# Fitting an antibody Fv to a Rhodobacterales RNA methyltransferase

The target, an RNA methyltransferase from Rhodobacterales: MAYDESHAALLRADLAALPGVTEQRMFGGLFFLQNGNMLAGASGRGGGMVRVGPDAMSAALRIEGASQVEMGRRRMKGFVSLDAEAMADDSRRRQLVSMARAFVATLPPKA

The starting Fv: VH: QVQLVQSGAEVKKPGASVKVSCKASGYNFRFDVIHWVRQAPGQGLEWMGYIMDFLDEKNYHQNFKDRVTMTRDTSISTAYMELSRLRSDDTAVYYCARLLSGDFVGVGLGPWGQGTTVTVSS VL: DIVMSQSPSSLSASVGDRVTITCKSSQSLSYEKYNRELLAWYQQKPGKSPKLLIYWGNTRESGVPDRFSGSGSGTDFTLTISSLQPEDFATYYCQQFSDDVTFGQGTKLEIK

Folding the sequences together gives this model.
Amino acid sequence: MAYDESHAALLRADLAALPGVTEQRMFGGLFFLQNGNMLAGASGRGGGMVRVGPDAMSAALRIEGASQVEMGRRRMKGFVSLDAEAMADDSRRRQLVSMARAFVATLPPKA
Amino acid sequence: QVQLVQSGAEVKKPGASVKVSCKASGYNFRFDVIHWVRQAPGQGLEWMGYIMDFLDEKNYHQNFKDRVTMTRDTSISTAYMELSRLRSDDTAVYYCARLLSGDFVGVGLGPWGQGTTVTVSS
Amino acid sequence: DIVMSQSPSSLSASVGDRVTITCKSSQSLSYEKYNRELLAWYQQKPGKSPKLLIYWGNTRESGVPDRFSGSGSGTDFTLTISSLQPEDFATYYCQQFSDDVTFGQGTKLEIK
């Protein structure tokens, strides 16, 4: 287990009232899924990750401590990472989580 | 232990399509990223692409982009690679491989399926 | 695509020899954010699937003997087998995993 438990706790609290949320360990992190779709997570590389979707990327990346998620050097469109400072800042984290909730709500459920 | 078991050998004529399956045994949530790699007789390894169905991501190498389709059926823990408009130089062993578990930074490929021989001949 | 060039294309060696295989990339494979190299090494025996030996440039996969080591950074990488064993005669491939994946052309290691 490589993810920061305190980051996971913050996300769990942010998502507590959201229906259909499950937790899944993968990629060395702990991820929160809504109806089977990845929404947010505490990353195994430190910090966090949110799926804001391609349309919200510009707004999300303006938040200090937010950056483009990459797999190797491939940019993962619609995914934003948060450094430890951004994860600890309730205002920044919750703005990104709100964007992710809005996007993931548009997705069909997955099994 | 997770294993990848591929479908059997195929013989095809030029212009046909082939669909190779890759089933993860033991079914678990660790099959998120499946790569496809082929090897022509006596040649090296050639990467074709990957599917990351959980995140709705696919990445095809430019050489196959117009002819390859990678899909997954999560209900049976199976990934598929379909290559269309086959020609004789598509004769190869086709492998599936899982991205080694870790973070999104690439770490390497393993385990690998046993390989599926596809022969394209007139 | 990032071009991966292996050297030598083949070599002959005896049991007990120290063997080095090099791999050069056309672009840096250093991922500075996490201080890791986006480079892996594989062993493939005839009729078998490739087997992962080394990832992140220098990390041995579980179950890989200590005689295998990876080194290098940036564009220059080396796989070393410190004391060659009979089961080590195989073809070895380097692989980068940046934007797209590419493999080196392979190095065939044969018994002398």
């Amino acid at each position: 287990m490589a993810y920061d438990e305190s980051h996971a706790a913050l996300l769990r609290a942010d998502l507590a009232a959201l229906p259909g949320v499950t937790e899944q360990r993968m990629f060395g992190g702990l991820f929160f899924l809504q109806n089977g779709n990845m929404l947010a997570g505490a990353s195994g590389r430190g910090g966090g990750m949110v799926r804001v979707g391609p349309d919200a990327m510009s707004a999300a990346l303006r938040i200090e401590g937010a950056s483009q998620v990459e797999m190797g050097r491939r940019r993962m469109k619609g995914f934003v990472s948060l450094d430890a400072e951004a994860m600890a800042d309730d205002s920044r984290r919750r703005q990104l989580v709100s964007m992710a909730r809005a996007f993931v709500a548009t997705l069909p459920p997955k099994a | 232990q997770v294993q990848l078991v591929q479908s059997g050998a195929e013989v095809k004529k030029p212009g046909a399509s082939v669909k190779v399956s890759c089933k993860a045994s033991g079914y678990n949530f660790r099959f998120d990223v499946i790569h496809w790699v082929r090897q022509a007789p006596g040649q090296g390894l050639e990467w074709m692409g990957y599917i990351m169905d959980f995140l709705d991501e696919k990445n095809y190498h430019q050489n196959f982009k117009d002819r390859v389709t990678m899909t997954r059926d999560t209900s049976i823990s199976t990934a598929y690679m379909e290559l269309s408009r086959l020609r004789s130089d598509d004769t190869a062993v086709y492998y599936c491989a899982r991205l080694l578990s870790g973070d999104f930074v690439g770490v390497g490929l393993g385990p690998w399926g046993q390989g599926t021989t596809v022969t394209v001949s007139s | 695509d990032i071009v991966m060039s292996q050297s030598p294309s083949s070599l002959s060696a005896s049991v007990g020899d120290r063997v080095t295989i090099t791999c050069k990339s056309s672009q840096s494979l250093s991922y500075e954010k996490y201080n890791r190299e986006l480079l892996a090494w594989y062993q493939q025996k005839p009729g078998k699937s490739p087997k992962l030996l080394i990832y992140w440039g220098n990390t041995r996969e579980s179950g890989v003997p200590d005689r295998f080591s990876g080194s290098g950074s940036g564009t220059d990488f080396t796989l070393t087998i410190s004391s060659l064993q009979p089961e080590d005669f195989a073809t070895y491939y380097c692989q980068q995993f940046s934007d797209d994946v590419t493999f080196g052309q392979g190095t065939k290691l044969e018994i002398k």

The site combines hydrophobic target residues, including M26, F27, M49 and M71, with the basic R45, R51, R73, R74 and K110. Binder residues are marked VH or VL, and unmarked residues belong to the target. Numbering runs sequentially along each chain. All structures and binding changes here are computed, not measured.

Each design modifies the reference, the best sequence so far, which is initially the starting Fv.

## The CDR3 loops and their neighbours

How does F to L at position 104 of VH affect binding? Predicted binding is essentially unaltered. In CDR-H3, VH F104 lies against F27, M49 and M71, while the smaller leucine keeps only F27. An aromatic ring seems dispensable here, but without a gain the reference stands.

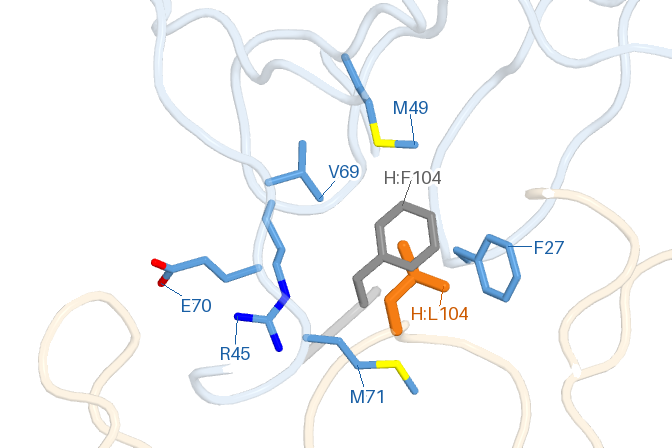
F to L at VH position 104, with the old side chain gray, the new one orange, and target residues including F27, M49 and M71 blue. These views use one predicted model apiece and draw its polar contacts as dashes; the text counts only contacts that most of the models share.

Would D to T at VH position 103, with S to Y at VL position 98, give a better binder? No, the prediction is an equivalent one. In CDR-L3, VL S98 only grazes R73, whereas tyrosine rests against it and forms a backbone hydrogen bond. VH T103 gives up the aspartate's contact with R45, so gain and loss may cancel.

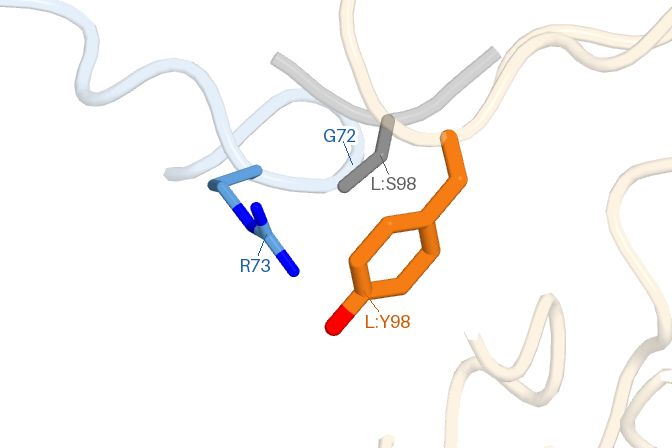
S to Y at VL position 98, beside target G72 and R73.

Is there any penalty for combining F to S at position 29, D to W at 53 and F to N at 104 in VH with S to W at 28 in VL? Yes, predicted binding suffers. Polar VH N104 loses the hydrophobic packing, and the tryptophans lose backbone hydrogen bonds to K110 and R73. Salt bridges from CDR-H2 to R51 and R74 also disappear. No single substitution can take the blame.

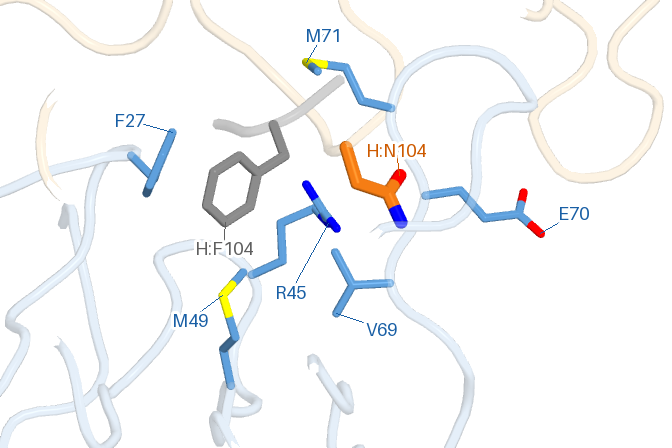
F to N at VH position 104, near target F27, M49 and M71.

## CDR-L1

Does binding rise with F to S at VH position 29 and S to A at VL position 28? No, it is predicted to stay flat. VH position 29 makes no lasting contact either way. VL A28 keeps the serine's hydrogen bond to R73, which uses the backbone and so needs no hydroxyl.

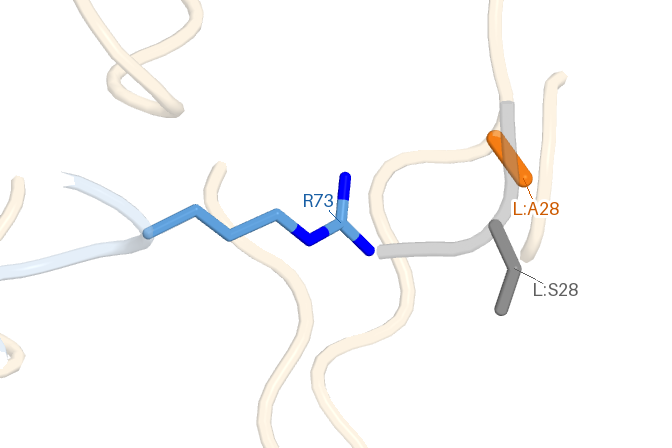
S to A at VL position 28, beside target R73.

What should we expect from S to R at position 28 and Y to I at 31, both in VL? Computed binding is comparable to the reference. The backbone bond to R73 survives again, and VL I31 leans on R73 where tyrosine only brushed it. VH V33 loses contact with F27, perhaps offsetting that gain.

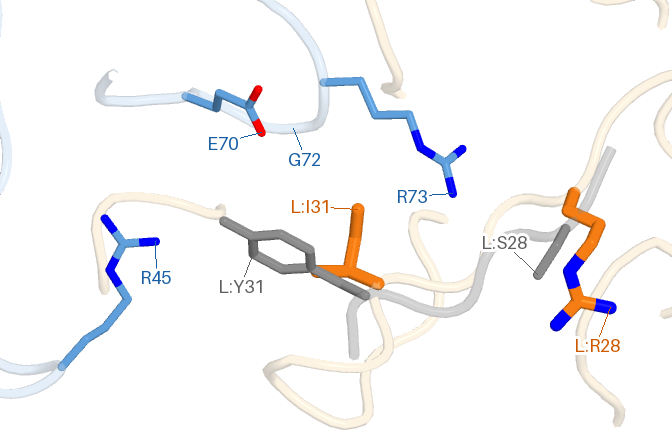
Y to I at VL position 31 and S to R at 28, with target R45, E70, G72 and R73.

In short, what does Y to K at VL position 34 do? It is expected to diminish binding. Both side chains lie against R45, but an aromatic ring suits arginine's flat, cationic end, while lysine brings a like charge. Repulsion is a plausible cause, and a new hydrogen bond from VL Y31 to R45 apparently fails to compensate.

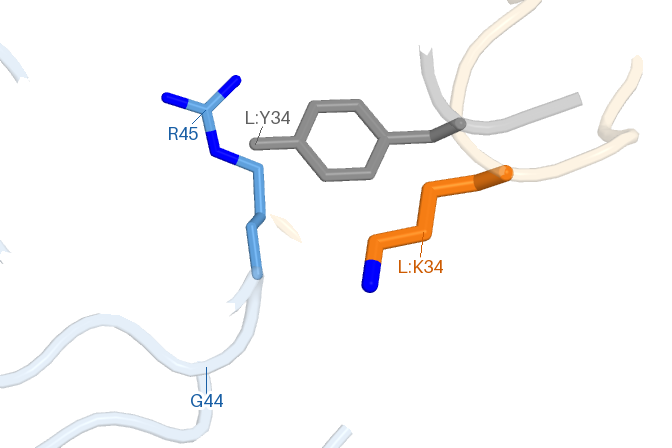
Y to K at VL position 34, beside target G44 and R45.

## CDR-H2 and CDR-L3

How would you characterise Y to R at VH position 50, with L to Y at VL position 29? The predicted effect is strongly unfavourable. In CDR-H2, VH Y50 touches M71 and hydrogen-bonds to R74, while VL L29 has no stable target contact. Arginine might repel R74, or the new tyrosine might distort CDR-L1, but the modelled complex is too uncertain to tell.

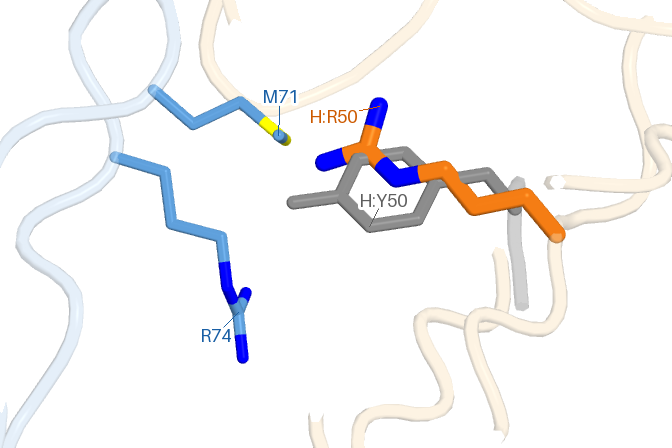
Y to R at VH position 50, with target M71 and R74.

Would we get a better binder from F to L at VH position 104 and S to K at VL position 98? No, the two are computed to be about equal. VH L104 again keeps only F27. VL K98 gains packing and a backbone bond with R73, but puts a positive charge beside it, which may cancel the benefit.

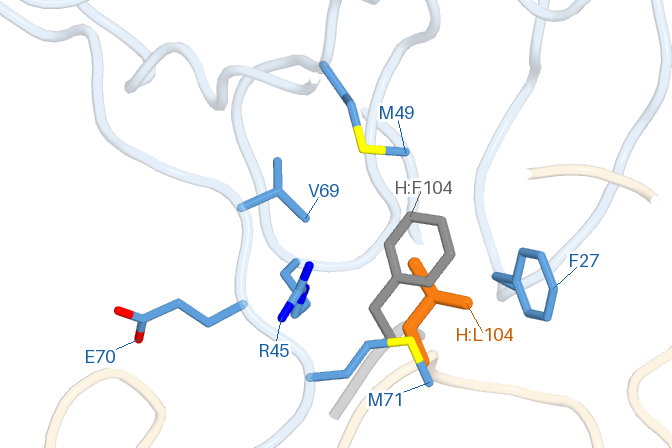
F to L at VH position 104, among target F27, M49, V69 and M71.

Is there a cost to F to W at position 29, L to Y at 55 and N to H at 59 in VH, plus Y to D at 31 in VL? None is predicted, and no bonus either. VH Y55 keeps F79 and trades M38 for V69 and M76, while VH H59 preserves the hydrogen bond to R74. Neither VH W29 nor VL D31 steadily engages the target. Similar contacts seem to replace those lost.

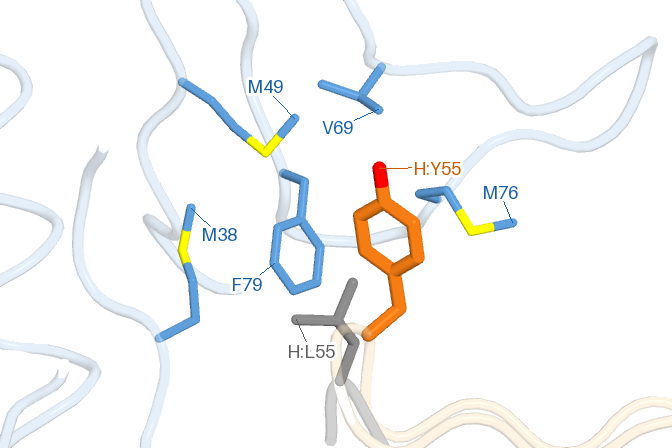
L to Y at VH position 55, near target M38, V69, M76 and F79.

Does binding rise after S to L at VL position 98? Yes, it rises in the prediction, and this design becomes the reference. Leucine turns a glancing contact into packing and a backbone hydrogen bond with R73, while VL Y31 gains a hydrogen bond to the backbone of G72. Tyrosine and lysine make the same R73 contacts without a gain, so those alone do not explain it. A compact, uncharged side chain may fit better, or the accompanying substitutions may mask a benefit in those designs.

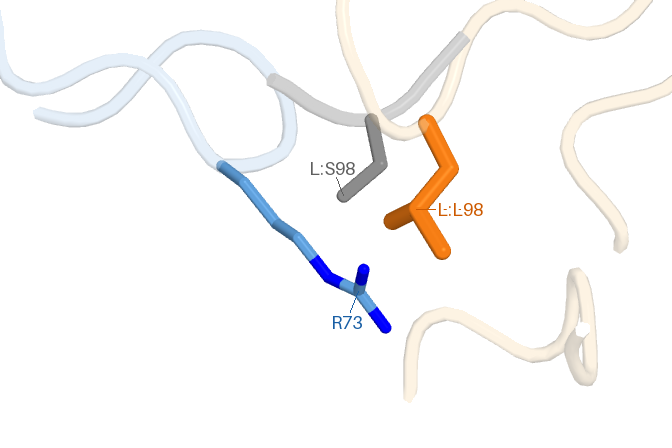
S to L at VL position 98, beside target R73.

## The loops facing M26, R45 and R74

Relative to this reference, what follows from F to L at position 31, E to Y at 57 and G to W at 102 in VH, with R to G at 36 in VL? Binding is predicted to be impaired. In CDR-H1, VH F31 covers Q24, M26 and L33, whereas leucine scarcely reaches M26. VH Y57 cannot keep the glutamate's salt bridge to R74, although VL D100 forms one. VH W102 meets R45 and VL G36 removes a like charge near it, but VH D103 loses its salt bridge there. Disturbed charge pairing may contribute.

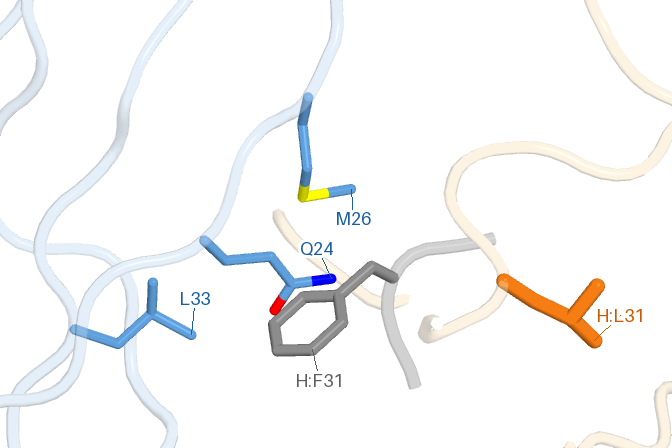
F to L at VH position 31, facing target Q24, M26 and L33.

Briefly, what comes of Y to W at position 34 and R to E at 36, both in VL? They are expected to have no real effect. VL W34 keeps an aromatic ring against R45, consistent with a preference for rings over lysine. VL E36 removes a like charge but hardly reaches R45.

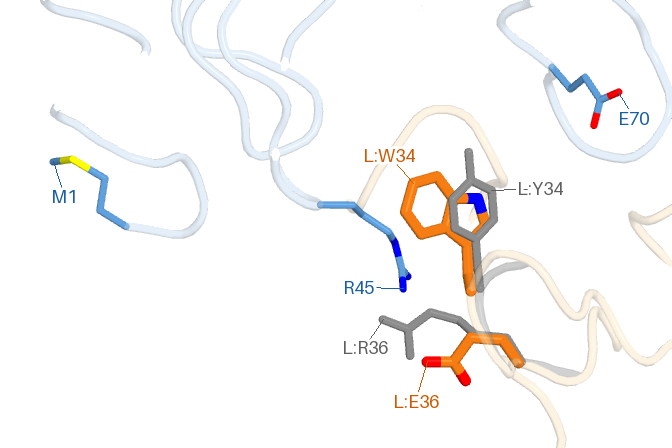
Y to W at VL position 34 and R to E at 36, with target M1, R45 and E70.

What is the effect of F to L at VH position 31 alone? It is computed to be neutral. Packing against Q24, M26 and L33 disappears, and the contacts do not explain why that is tolerated. The earlier loss involving this substitution therefore probably depends on its companions.

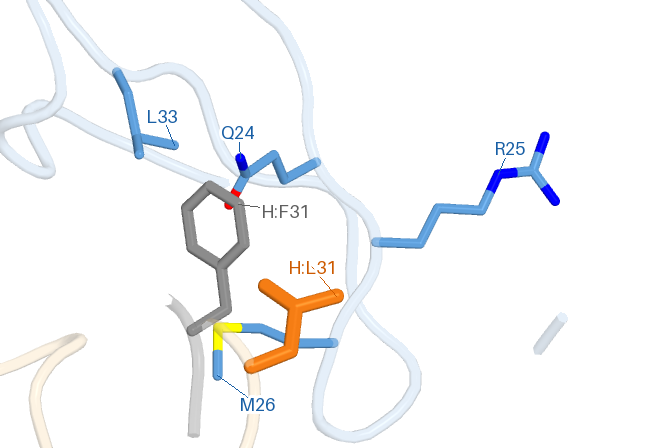
F to L at VH position 31, with target Q24, R25, M26 and L33.

Would E to D at position 57 and S to L at 101, both in VH, make a better binder? Yes, by prediction, and both are carried into the reference. The shorter VH D57 retains the salt bridge to R74 and the contact with M76. In CDR-H3, VH L101 reaches F27 and M71, where serine had no lasting contact. That hydrophobic packing is a plausible contributor, though neither substitution is tested alone.

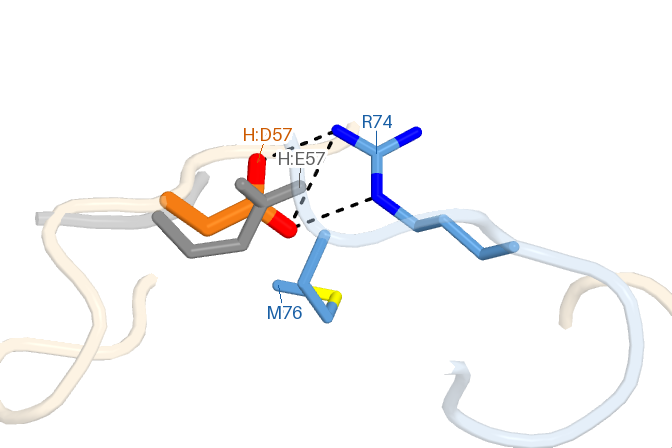
E to D at VH position 57, beside target R74 and M76.

Is there any penalty for F to V at position 54, K to I at 58 and G to D at 102 in VH, with R to E at 36 in VL? None: predicted binding improves, and all four are kept. VH D102 adds a salt bridge to R45 and contact with M1, neither of which glycine made, while VL E36 only skims R45. VH V54 keeps M26 and F27 but releases target F31 and M38, the latter now met by VH L55. VH I58 loses a backbone hydrogen bond to R74. A more negative binder may suit this basic site, but the credit cannot be divided.

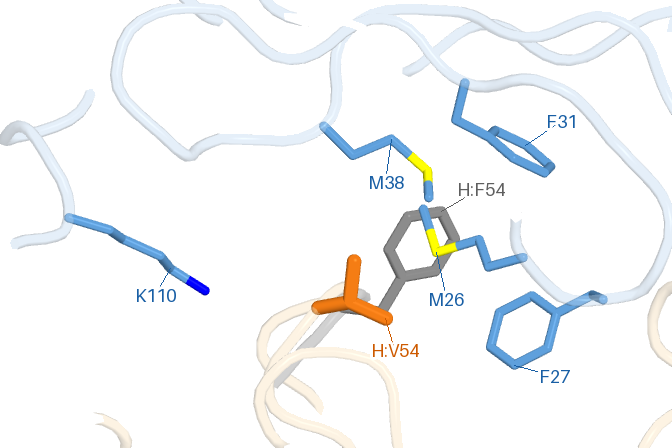
F to V at VH position 54, near target M26, F27, F31 and M38.

## The whole interface

That design is the best overall, and is predicted to bind far better than the start. It carries VH V54, D57, I58, L101 and D102, with VL E36 and L98.

Its sequence: VH: QVQLVQSGAEVKKPGASVKVSCKASGYNFRFDVIHWVRQAPGQGLEWMGYIMDVLDDINYHQNFKDRVTMTRDTSISTAYMELSRLRSDDTAVYYCARLLLDDFVGVGLGPWGQGTTVTVSS VL: DIVMSQSPSSLSASVGDRVTITCKSSQSLSYEKYNEELLAWYQQKPGKSPKLLIYWGNTRESGVPDRFSGSGSGTDFTLTISSLQPEDFATYYCQQFLDDVTFGQGTKLEIK

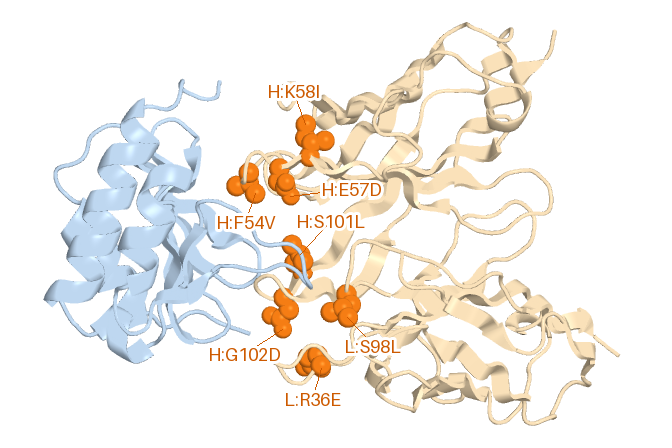
The final complex, with the target pale blue, the binder pale orange, and side chains that differ from the start as orange spheres.

So what does this target want? The predictions favour hydrophobic side chains over F27, M71 and their neighbours: leucine at VH 101, phenylalanine or leucine at VH 104, and leucine or tyrosine at VH 55. They favour acids facing the basic residues, with VH D56 at R51 and K110, VH D57 at R74, and VH D102 at R45. Leucine at VL 98, against R73, is the only gain shown in isolation.

They also favour an aromatic ring at VL 34 and keeping VH Y50 beside M71 and R74. They argue against a positive charge at VL 34 and, less certainly because other substitutions come along, against arginine at VH 50, a polar residue at VH 104, or losing the acid at VH 57.